Scientist: A histidine sits on a helix of our target, a PadR family transcriptional regulator from Eubacteriales, where both chains of an antibody Fv meet it.

The target sequence is: MKKELSKTSANKNIQNFEAQFKKSTTQLLVLHFLSKEEMYAYDIIRKTLELSNNVYKMPLLYNILNRLEEDNYIMQSRREVSKTNRVRVYYKITSNGLQYLLDLKHCYMQLSESVNNILFGEDSTT

The starting Fv is: VH: QVHLEESGGGLVKPGGSLRLSCVASGFTSSNNASSWIRQAPGKGLEWLSYISGSGYFTSNADSMKGRFTISRDNARSSLYLQVHSLRVEDTAVYYCARMDVSKSNPDELSEHWGQGTLVTVSS VL: QSALTQPPSASGTPGQRVTISCSGSSSNRFIDFFHWYQQLPGTAPKLLIYSINYRPSGVPDRFSGSRSGTSASLAISGLRSEDEADYYCAAEDLKKQLRVFGTGTKVTVL

Structure prediction before any mutation:
Amino acid sequence: MKKELSKTSANKNIQNFEAQFKKSTTQLLVLHFLSKEEMYAYDIIRKTLELSNNVYKMPLLYNILNRLEEDNYIMQSRREVSKTNRVRVYYKITSNGLQYLLDLKHCYMQLSESVNNILFGEDSTT
Amino acid sequence: QVHLEESGGGLVKPGGSLRLSCVASGFTSSNNASSWIRQAPGKGLEWLSYISGSGYFTSNADSMKGRFTISRDNARSSLYLQVHSLRVEDTAVYYCARMDVSKSNPDELSEHWGQGTLVTVSS
Amino acid sequence: QSALTQPPSASGTPGQRVTISCSGSSSNRFIDFFHWYQQLPGTAPKLLIYSINYRPSGVPDRFSGSRSGTSASLAISGLRSEDEADYYCAAEDLKKQLRVFGTGTKVTVL
């Protein structure tokens, strides 16, 4: 139970840190995309993968969509049948969701600047 | 039915202090982000302060930094702006504004303003 | 503070369409959520458009908003004499953590 176990524990701790960070930020990204246009789940997954260089894969997207809908931040806007006979459920952000997204963006900016100030400090070399 | 009423304005000498109040009635939403805004005579509008619906965070304009403090009393449905070290440049009509975001209809959003309270800073 | 620039005035005759521009600085990427306010003479401002194009209940559908890049536009179709007012754009400045107003446009109905 020596170096190999210690390396395994460190790898799991870093992966857990990454997972918690992504979990806490995913609803912000979902609401951001829906603030620009109505989307179905695949559009959100694809855009998030593309813009994050494959860092955000969103395995729990449907859970997040369900929670946002329960909280009235998003709603289903329309359905369409694709050429392969699959139903696409589109979501839109609500006015409640827009206000929540605004507050989330402000909160993210405040927290991220606070963390950066602690970790790196403001450079005041003038 | 929805109403905001500002009070606490008046004539004050430079260096003085005032406490502005805004009392809300008729709101049904629990999410009530609120703001103070001012407008100097013949000038445009300036956002001064914001408090989120939860009260979790507040933000203030650079122009009022260290001189103005926003606070809220939910039990009295009241928003306050404490102003210190007043200057002639602070002469303005001061408005409160409050978001009204319906829980029963999530696509209904409005923003309500009071009629304003005049603060005159003059020696 | 971030500058949101508007033309100082605009005018039209009854029934015409008037468009008001609102330009943010291209160097400030933290401007978001463009809004529009109407201020009738001697009254408090009224929210006309929220977040680019959402029209609150009670605002006539002849008022509409749009965006192109870092600029937003308000359109007033079927201009009426009661539309004579000052119009302000506003946006959320996420860096300052506050809403900021544009310079204002006085609309005159001829």
């Amino acid at each position: 139970m020596k170096k190999e176990l210690s390396k395994t524990s460190a790898n799991k701790n870093i992966q857990n840190f990454e997972a918690q960070f992504k979990k806490s930020t995913t609803q912000l990204l979902v609401l951001h995309f829906l603030s620009k246009e109505e989307m179905y789940a695949y559009d959100i997954i694809r855009k998030t993968l593309e813009l994050s260089n494959n860092v955000y894969k969103m395995p729990l997207l449907y859970n997040i969509l369900n929670r946002l809908e329960e909280d009235n931040y998003i709603m289903q806007s329309r359905r369409e049948v694709s050429k392969t006979n699959r139903v696409r459920v589109y979501y839109k952000i609500t006015s409640n969701g827009l206000q929540y997204l605004l507050d989330l963006k402000h909160c993210y900016m405040q927290l991220s600047e606070s963390v950066n100030n602690i970790l790196f400090g403001e450079d005041s070399t003038t | 039915q929805v109403h905001l009423e500002e009070s606490g304005g008046g004539l004050v000498k430079p260096g003085g202090s005032l406490r502005l109040s805004c009392v809300a009635s008729g709101f049904t939403s629990s999410n009530n982000a609120s703001s103070w805004i001012r407008q100097a005579p013949g000038k445009g509008l300036e956002w001064l302060s914001y408090i989120s619906g939860s009260g979790y965070f507040t933000s203030n304009a650079d122009s009022m930094k260290g001189r103005f403090t926003i606070s809220r009393d939910n039990a009295r449905s009241s928003l306050y702006l404490q102003v210190h070290s007043l200057r002639v440049e602070d002469t303005a009509v001061y408005y409160c504004a409050r978001m009204d975001v319906s829980k029963s209809n999530p696509d209904e959003l409005s923003e309500h303003w009071g009629q304003g309270t005049l603060v005159t800073v003059s020696s | 503070q971030s500058a949101l620039t508007q033309p100082p005035s605009a005018s039209g005759t009854p029934g015409q369409r008037v468009t008001i521009s609102c330009s943010g600085s291209s160097s400030n990427r933290f401007i978001d959520f463009f809004h529009w306010y109407q201020q009738l003479p001697g009254t408090a401002p009224k929210l006309l458009i929220y977040s680019i194009n959402y029209r609150p209940s009670g605002v006539p559908d002849r008022f509409s908003g749009s965006r192109s890049g870092t600029s937003a536009s308000l359109a007033i179709s079927g201009l009426r004499s009661e539309d004579e007012a000052d119009y302000y754009c506003a946006a959320e400045d996420l860096k300052k953590q506050l809403r900021v107003f544009g310079t204002g446009t006085k609309v005159t109905v001829l």

Colleague: That is His106. Numbering is sequential along each chain, without an antibody scheme. Binder residues are marked heavy or light, and all others are the target's. Every structure and binding outcome here is computed, not measured.

Scientist: Each step builds on the best design so far, the parent. What about light Leu94 to Phe? The leucine, in CDR-L3, lies against Lys105 and His106.

Colleague: The swap is predicted to strengthen binding and joins the parent. The ring keeps those partners, perhaps filling the space better. Light Glu92 gains a hydrogen bond to His106 and light Phe33 reaches Ser35, though losses include the light Asp32 salt bridge with Lys105.

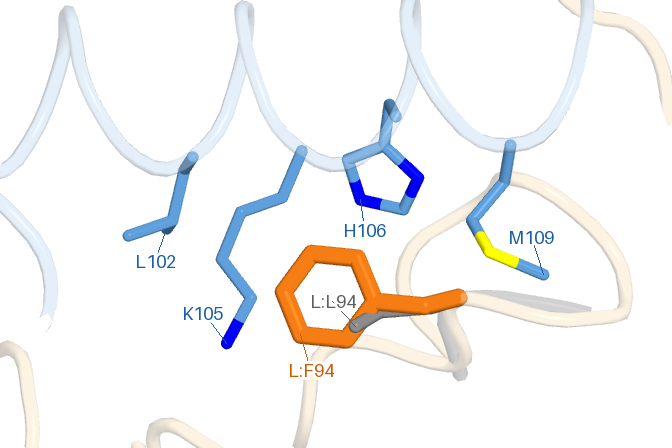
Light Leu94 to Phe, with the old side chain gray, the new one orange, and target Leu102, Lys105, His106 and Met109 blue. Each close-up shows one of several predicted models, with close polar atoms joined by dashes; the description keeps to bonds found in a majority of the models.

Scientist: And heavy Val101 to Ile with light Gln97 to Lys? The valine touches Asn96; the glutamine touches Met109 and Gln110 and hydrogen-bonds to Glu113.

Colleague: Predicted binding holds level, so the parent stays. Isoleucine adds Gln99 and lysine forms a salt bridge with Glu113, but heavy Phe57 loses Gln110. These changes may cancel.

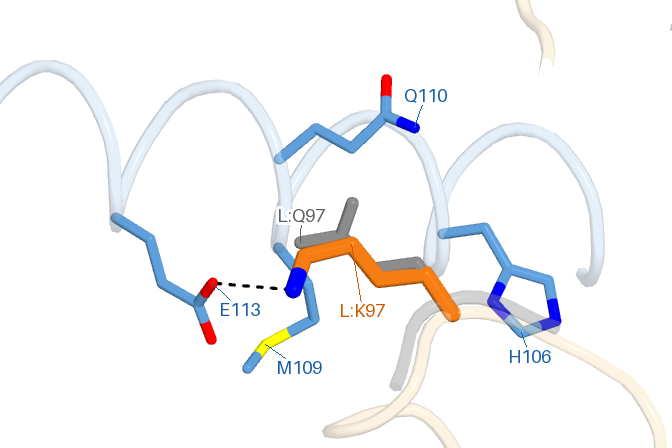
Light Gln97 to Lys, with target His106, Met109, Gln110 and Glu113.

Scientist: Take heavy Val101 to Phe, beside Asn96, with light Glu92 to Val. That glutamate contacts Leu102 and His106.

Colleague: The pair is predicted to leave binding much the same and is dropped. The ring still meets Asn96, and the new valine keeps Leu102 but cannot hydrogen-bond to His106. Contacts elsewhere come and go, possibly balancing out.

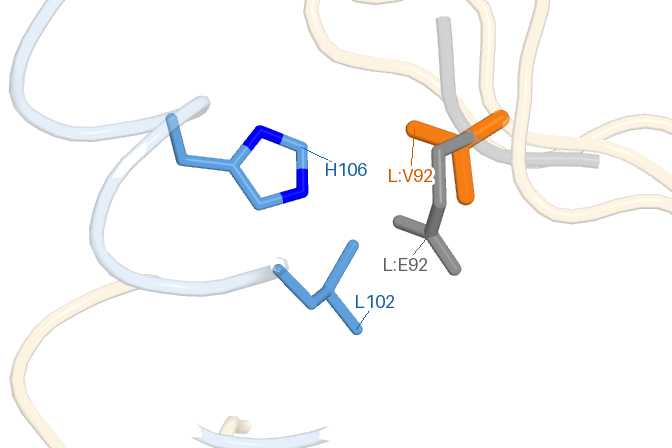
Light Glu92 to Val, with target Leu102 and His106.

Scientist: Heavy Ser52, in CDR-H2, only grazes Asp103. What does heavy Ser52 to Asp do?

Colleague: Little to predicted binding, and the parent stands. The aspartate finds no lasting partner, suggesting a peripheral position.

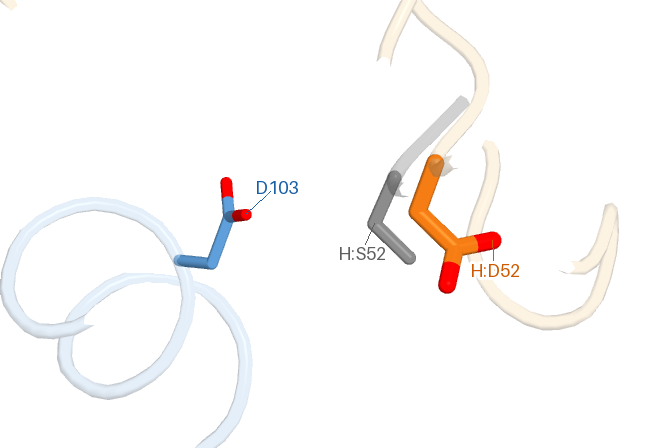
Heavy Ser52 to Asp, with target Asp103.

Scientist: How about heavy Ser102 to Asp with light Asp32 to Leu? The serine's backbone hydrogen-bonds to Asn96, and light Asp32 now pairs with Lys36.

Colleague: Together they are predicted to weaken binding sharply and are discarded. The new aspartate only brushes Asn96, and the leucine skims Lys105. Losing the hydrogen bond, the salt bridge or both could be responsible.

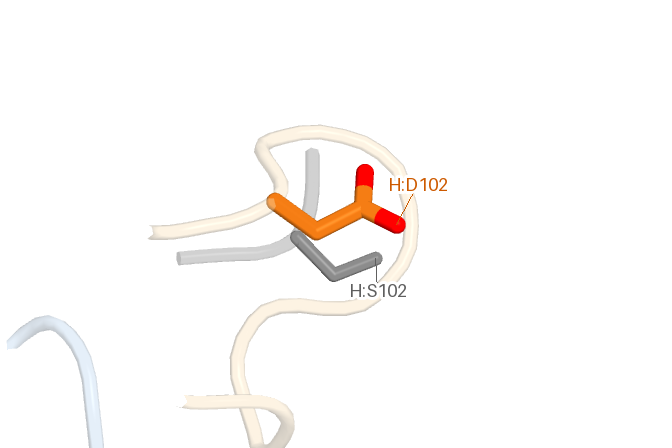
Heavy Ser102 to Asp, with no target residue near enough to draw.

Scientist: What of heavy Val101 to His alone, where valine rests on Asn96?

Colleague: Binding is predicted to stay about level, so valine remains. Histidine adds a hydrogen bond to Asn96, which may merely replace one with water.

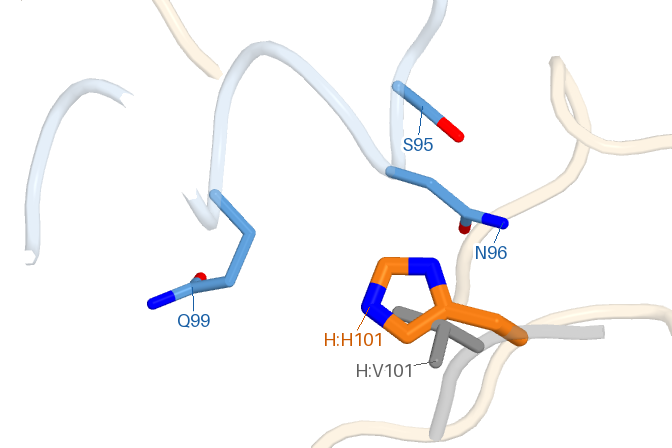
Heavy Val101 to His, with target Ser95, Asn96 and Gln99.

Scientist: Consider heavy Asp107 to Thr with light Phe94 to His. The aspartate pairs with Lys92 and hydrogen-bonds to Ser95; the phenylalanine covers Lys105 and His106.

Colleague: This step is predicted to weaken binding greatly, and neither swap is kept. Histidine retains the packing and hydrogen-bonds to His106, but threonine keeps only its backbone bond to Ser95. The lost salt bridge is a plausible cause, though the more polar ring may share the blame.

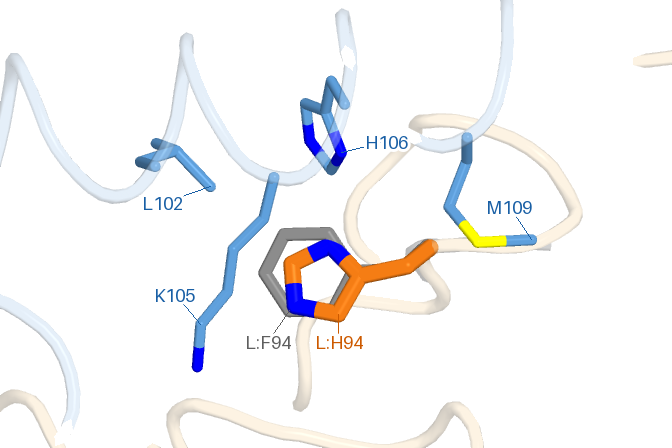
Light Phe94 to His, with target Leu102, Lys105, His106 and Met109.

Scientist: And light Arg99 to Glu? The arginine hardly reaches Leu102.

Colleague: That is predicted to weaken binding severely, so arginine stays. No reliable bound arrangement emerges. So faint a contact cannot explain this; perhaps reversing the charge disturbs the antibody's own loops.

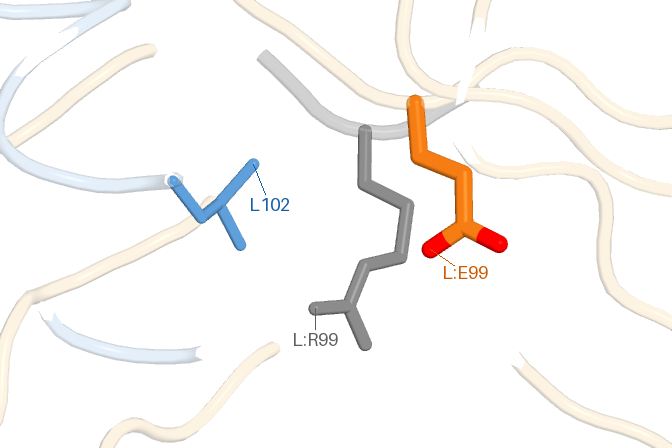
Light Arg99 to Glu, with target Leu102.

Scientist: Light Phe30, in CDR-L1, leans on Met109. What happens with light Phe30 to Val?

Colleague: It is predicted to weaken binding and is set aside. Valine makes no stable target contact, probably being too short to reach the methionine.

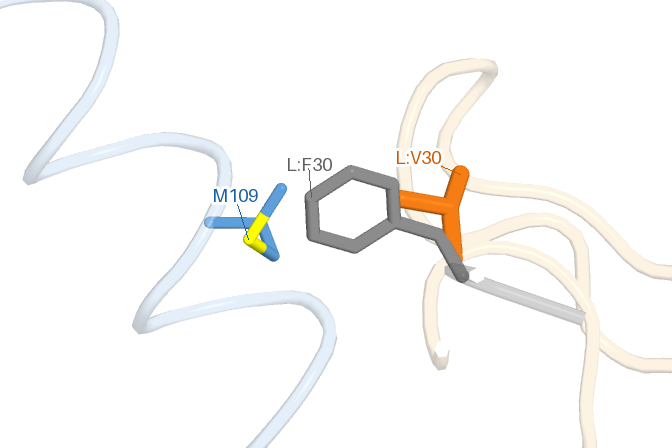
Light Phe30 to Val, with target Met109.

Scientist: What about light Gln97 to Asn, shortening the side chain that meets Met109, Gln110 and Glu113?

Colleague: This swap is predicted to strengthen binding, giving a new parent. Asparagine leaves those partners to rest against His106 and hydrogen-bond with it. The shorter amide seems well placed for the histidine ring, and has less flexibility to lose.

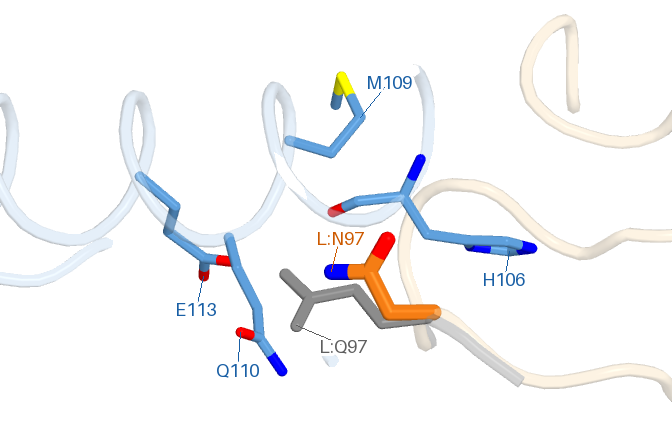
Light Gln97 to Asn, with target His106, Met109, Gln110 and Glu113.

Scientist: Back at the ring on Met109, how does light Phe30 to Tyr fare?

Colleague: Predicted binding is essentially unchanged, and phenylalanine stays. Tyrosine also lies on Met109. Given the valine result, reach probably matters, while the hydroxyl adds little.

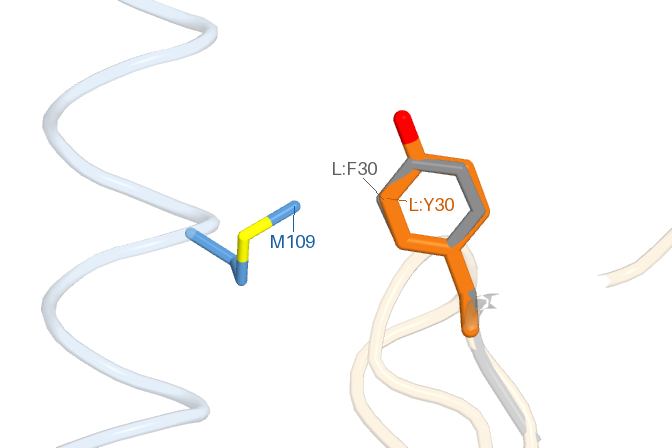
Light Phe30 to Tyr, with target Met109.

Scientist: And heavy Asp107 to Glu, where CDR-H3 holds Lys92 and Ser95?

Colleague: No real change in binding is predicted, so the parent stands. Glutamate keeps the salt bridge and touches Met75, but loses the bond to Ser95's backbone. Charge may matter more than length here.

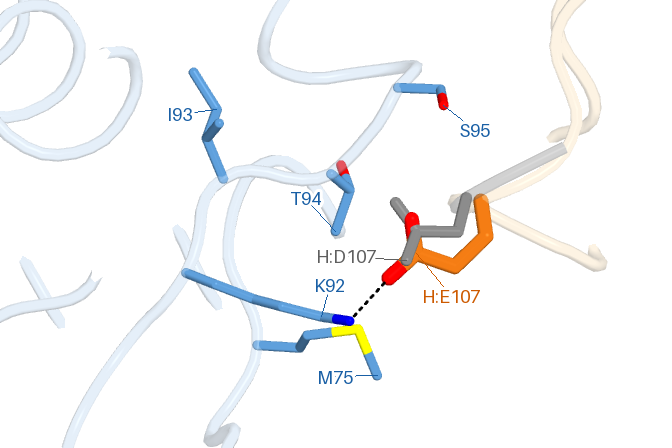
Heavy Asp107 to Glu, with target Met75, Lys92, Ile93, Thr94 and Ser95.

Scientist: In this parent, heavy Ser102 only brushes Asn96. What does heavy Ser102 to Thr do?

Colleague: It is predicted to leave binding about where it is, and is not kept. Its backbone hydrogen-bonds to Asn96, as serine's does in earlier designs, so the extra methyl seems unimportant.

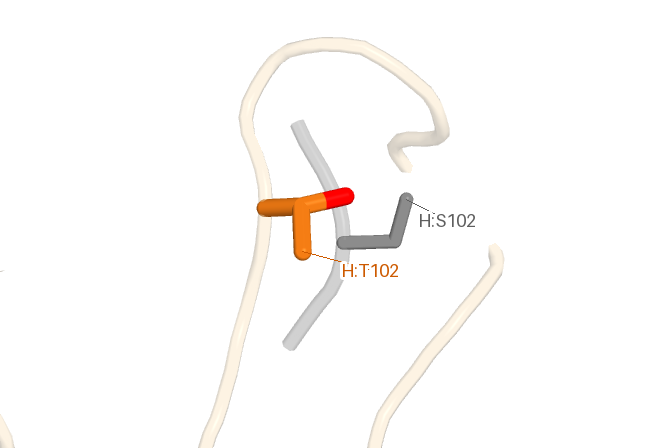
Heavy Ser102 to Thr, with no target residue near enough to draw.

Scientist: Take heavy Val101 to Asp with light Asp93 to Asn. The valine sits on Asn96, while light Asp93 scarcely meets His106.

Colleague: The pair is predicted to weaken binding markedly and is dropped. The new aspartate only grazes Asn96, the asparagine has no steady partner, and heavy-chain contacts with Gln99, Asp103 and Gln110 are lost. Charge may be unwelcome at heavy 101, or light Asp93 may support its loop; this step cannot separate them.

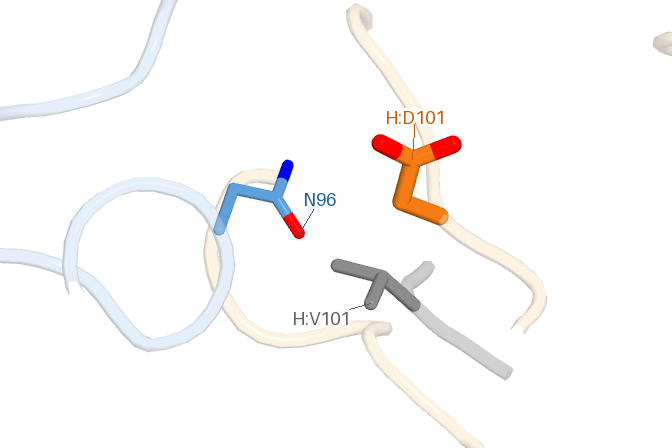
Heavy Val101 to Asp, with target Asn96.

Scientist: What about light Asp32 to Trp alone, at the salt bridge with Lys36?

Colleague: Binding is predicted to weaken greatly, so aspartate remains. Tryptophan lies against Lys36 without pairing with its charge, and light Asn97 loses its packing against His106. Bulk apparently cannot replace the acid, which also fits the earlier step with leucine.

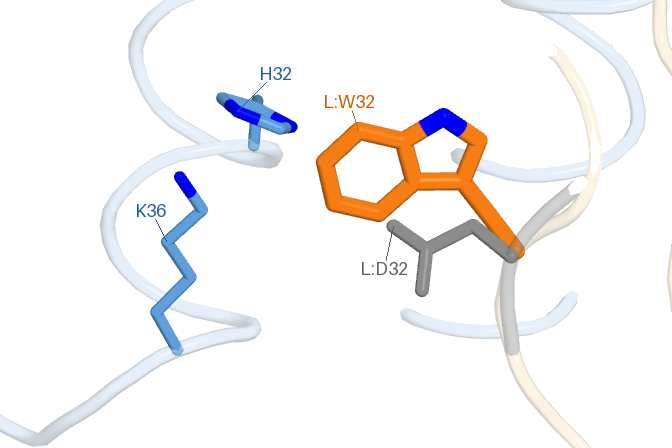
Light Asp32 to Trp, with target His32 and Lys36.

Scientist: And heavy Phe57 to Ala with heavy Pro106 to Phe? Heavy Phe57 covers His106, Cys107 and Gln110. The proline touches Asn72, Thr94 and Asn96, and bonds backbone to backbone with Ser95 and Asn96.

Colleague: These are predicted to weaken binding, and the parent stays. Alanine just skims Gln110, while the new phenylalanine loses Thr94 and the backbone pairing with Ser95. Either the uncovered helix or a shifted CDR-H3 could account for it.

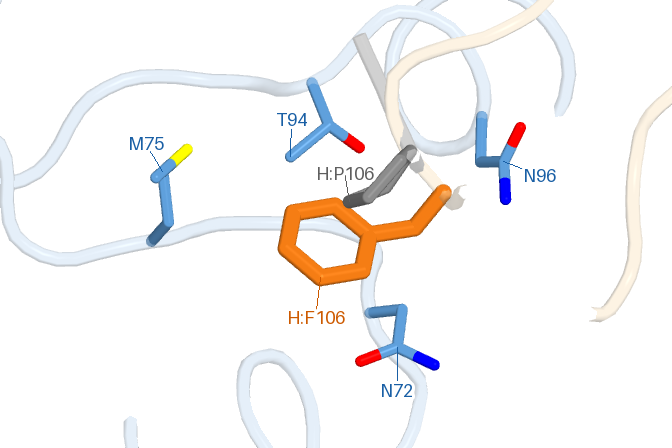
Heavy Pro106 to Phe, with target Asn72, Met75, Thr94 and Asn96.

Scientist: How about light Tyr50 to Phe with light Tyr54 to Arg? The first, in the framework, touches Leu98 and hydrogen-bonds to Gln99; the second, in CDR-L2, grazes Ser95.

Colleague: Together they are predicted to strengthen binding, and both are kept. Phenylalanine gives up Gln99 but spans Leu98 and Leu102. Arginine hydrogen-bonds to Ser95 and the Ile93 backbone and lies along Leu98, which light Ser51 releases. Better hydrophobic cover, the new polar bonds or both may contribute.

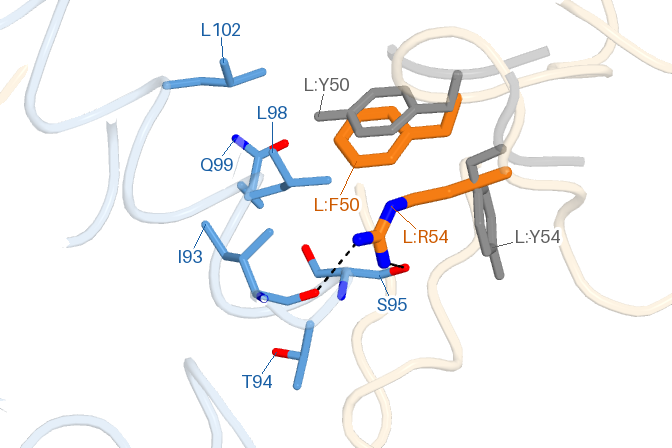
Light Tyr50 to Phe and light Tyr54 to Arg, with target Ile93, Ser95, Leu98, Gln99 and Leu102.

Scientist: Which design comes out best overall?

Colleague: The one combining light Leu94 to Phe, light Gln97 to Asn, light Tyr50 to Phe and light Tyr54 to Arg. These are predicted to strengthen binding greatly over the start, with a confidently modelled interface.

Its sequence is: VH: QVHLEESGGGLVKPGGSLRLSCVASGFTSSNNASSWIRQAPGKGLEWLSYISGSGYFTSNADSMKGRFTISRDNARSSLYLQVHSLRVEDTAVYYCARMDVSKSNPDELSEHWGQGTLVTVSS VL: QSALTQPPSASGTPGQRVTISCSGSSSNRFIDFFHWYQQLPGTAPKLLIFSINRRPSGVPDRFSGSRSGTSASLAISGLRSEDEADYYCAAEDFKKNLRVFGTGTKVTVL

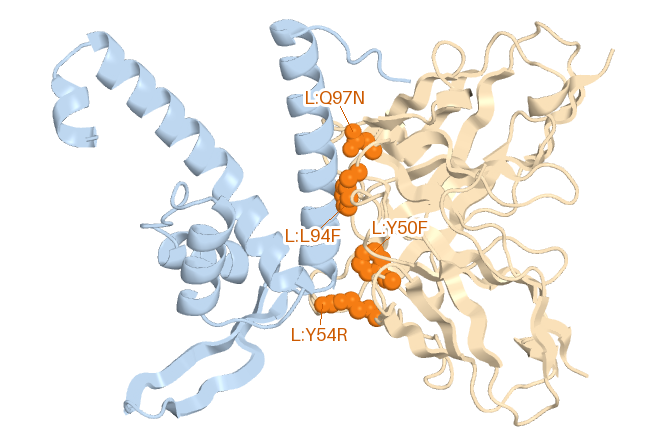
The final complex, with the target pale blue, the binder pale orange and side chains that differ from the start as orange spheres.

Scientist: So what does this target want from a binder?

Colleague: The predictions favor rings along its helix: light 33 and light 50 over Leu98 and Leu102, light 94 and heavy 57 around His106, and light 30 on Met109. They favor a short amide at light 97 for His106, and acids at light 32 and heavy 107 for Lys36 and Lys92. Heavy Pro106 supplies backbone pairing with Ser95 and Asn96, while light Arg54 reaches Ile93 and Ser95, though its benefit is shown only alongside light Phe50.

Heavy 101 tolerates several uncharged side chains without predicted gain, so extra contacts alone are not enough. The predictions argue against shrinking light 30, making light 32 hydrophobic or reversing the charge of light Arg99. Less certainly, since these swaps come paired, they discourage an acid at heavy 101, removing the acid at heavy 107 and stripping the ring from heavy 57.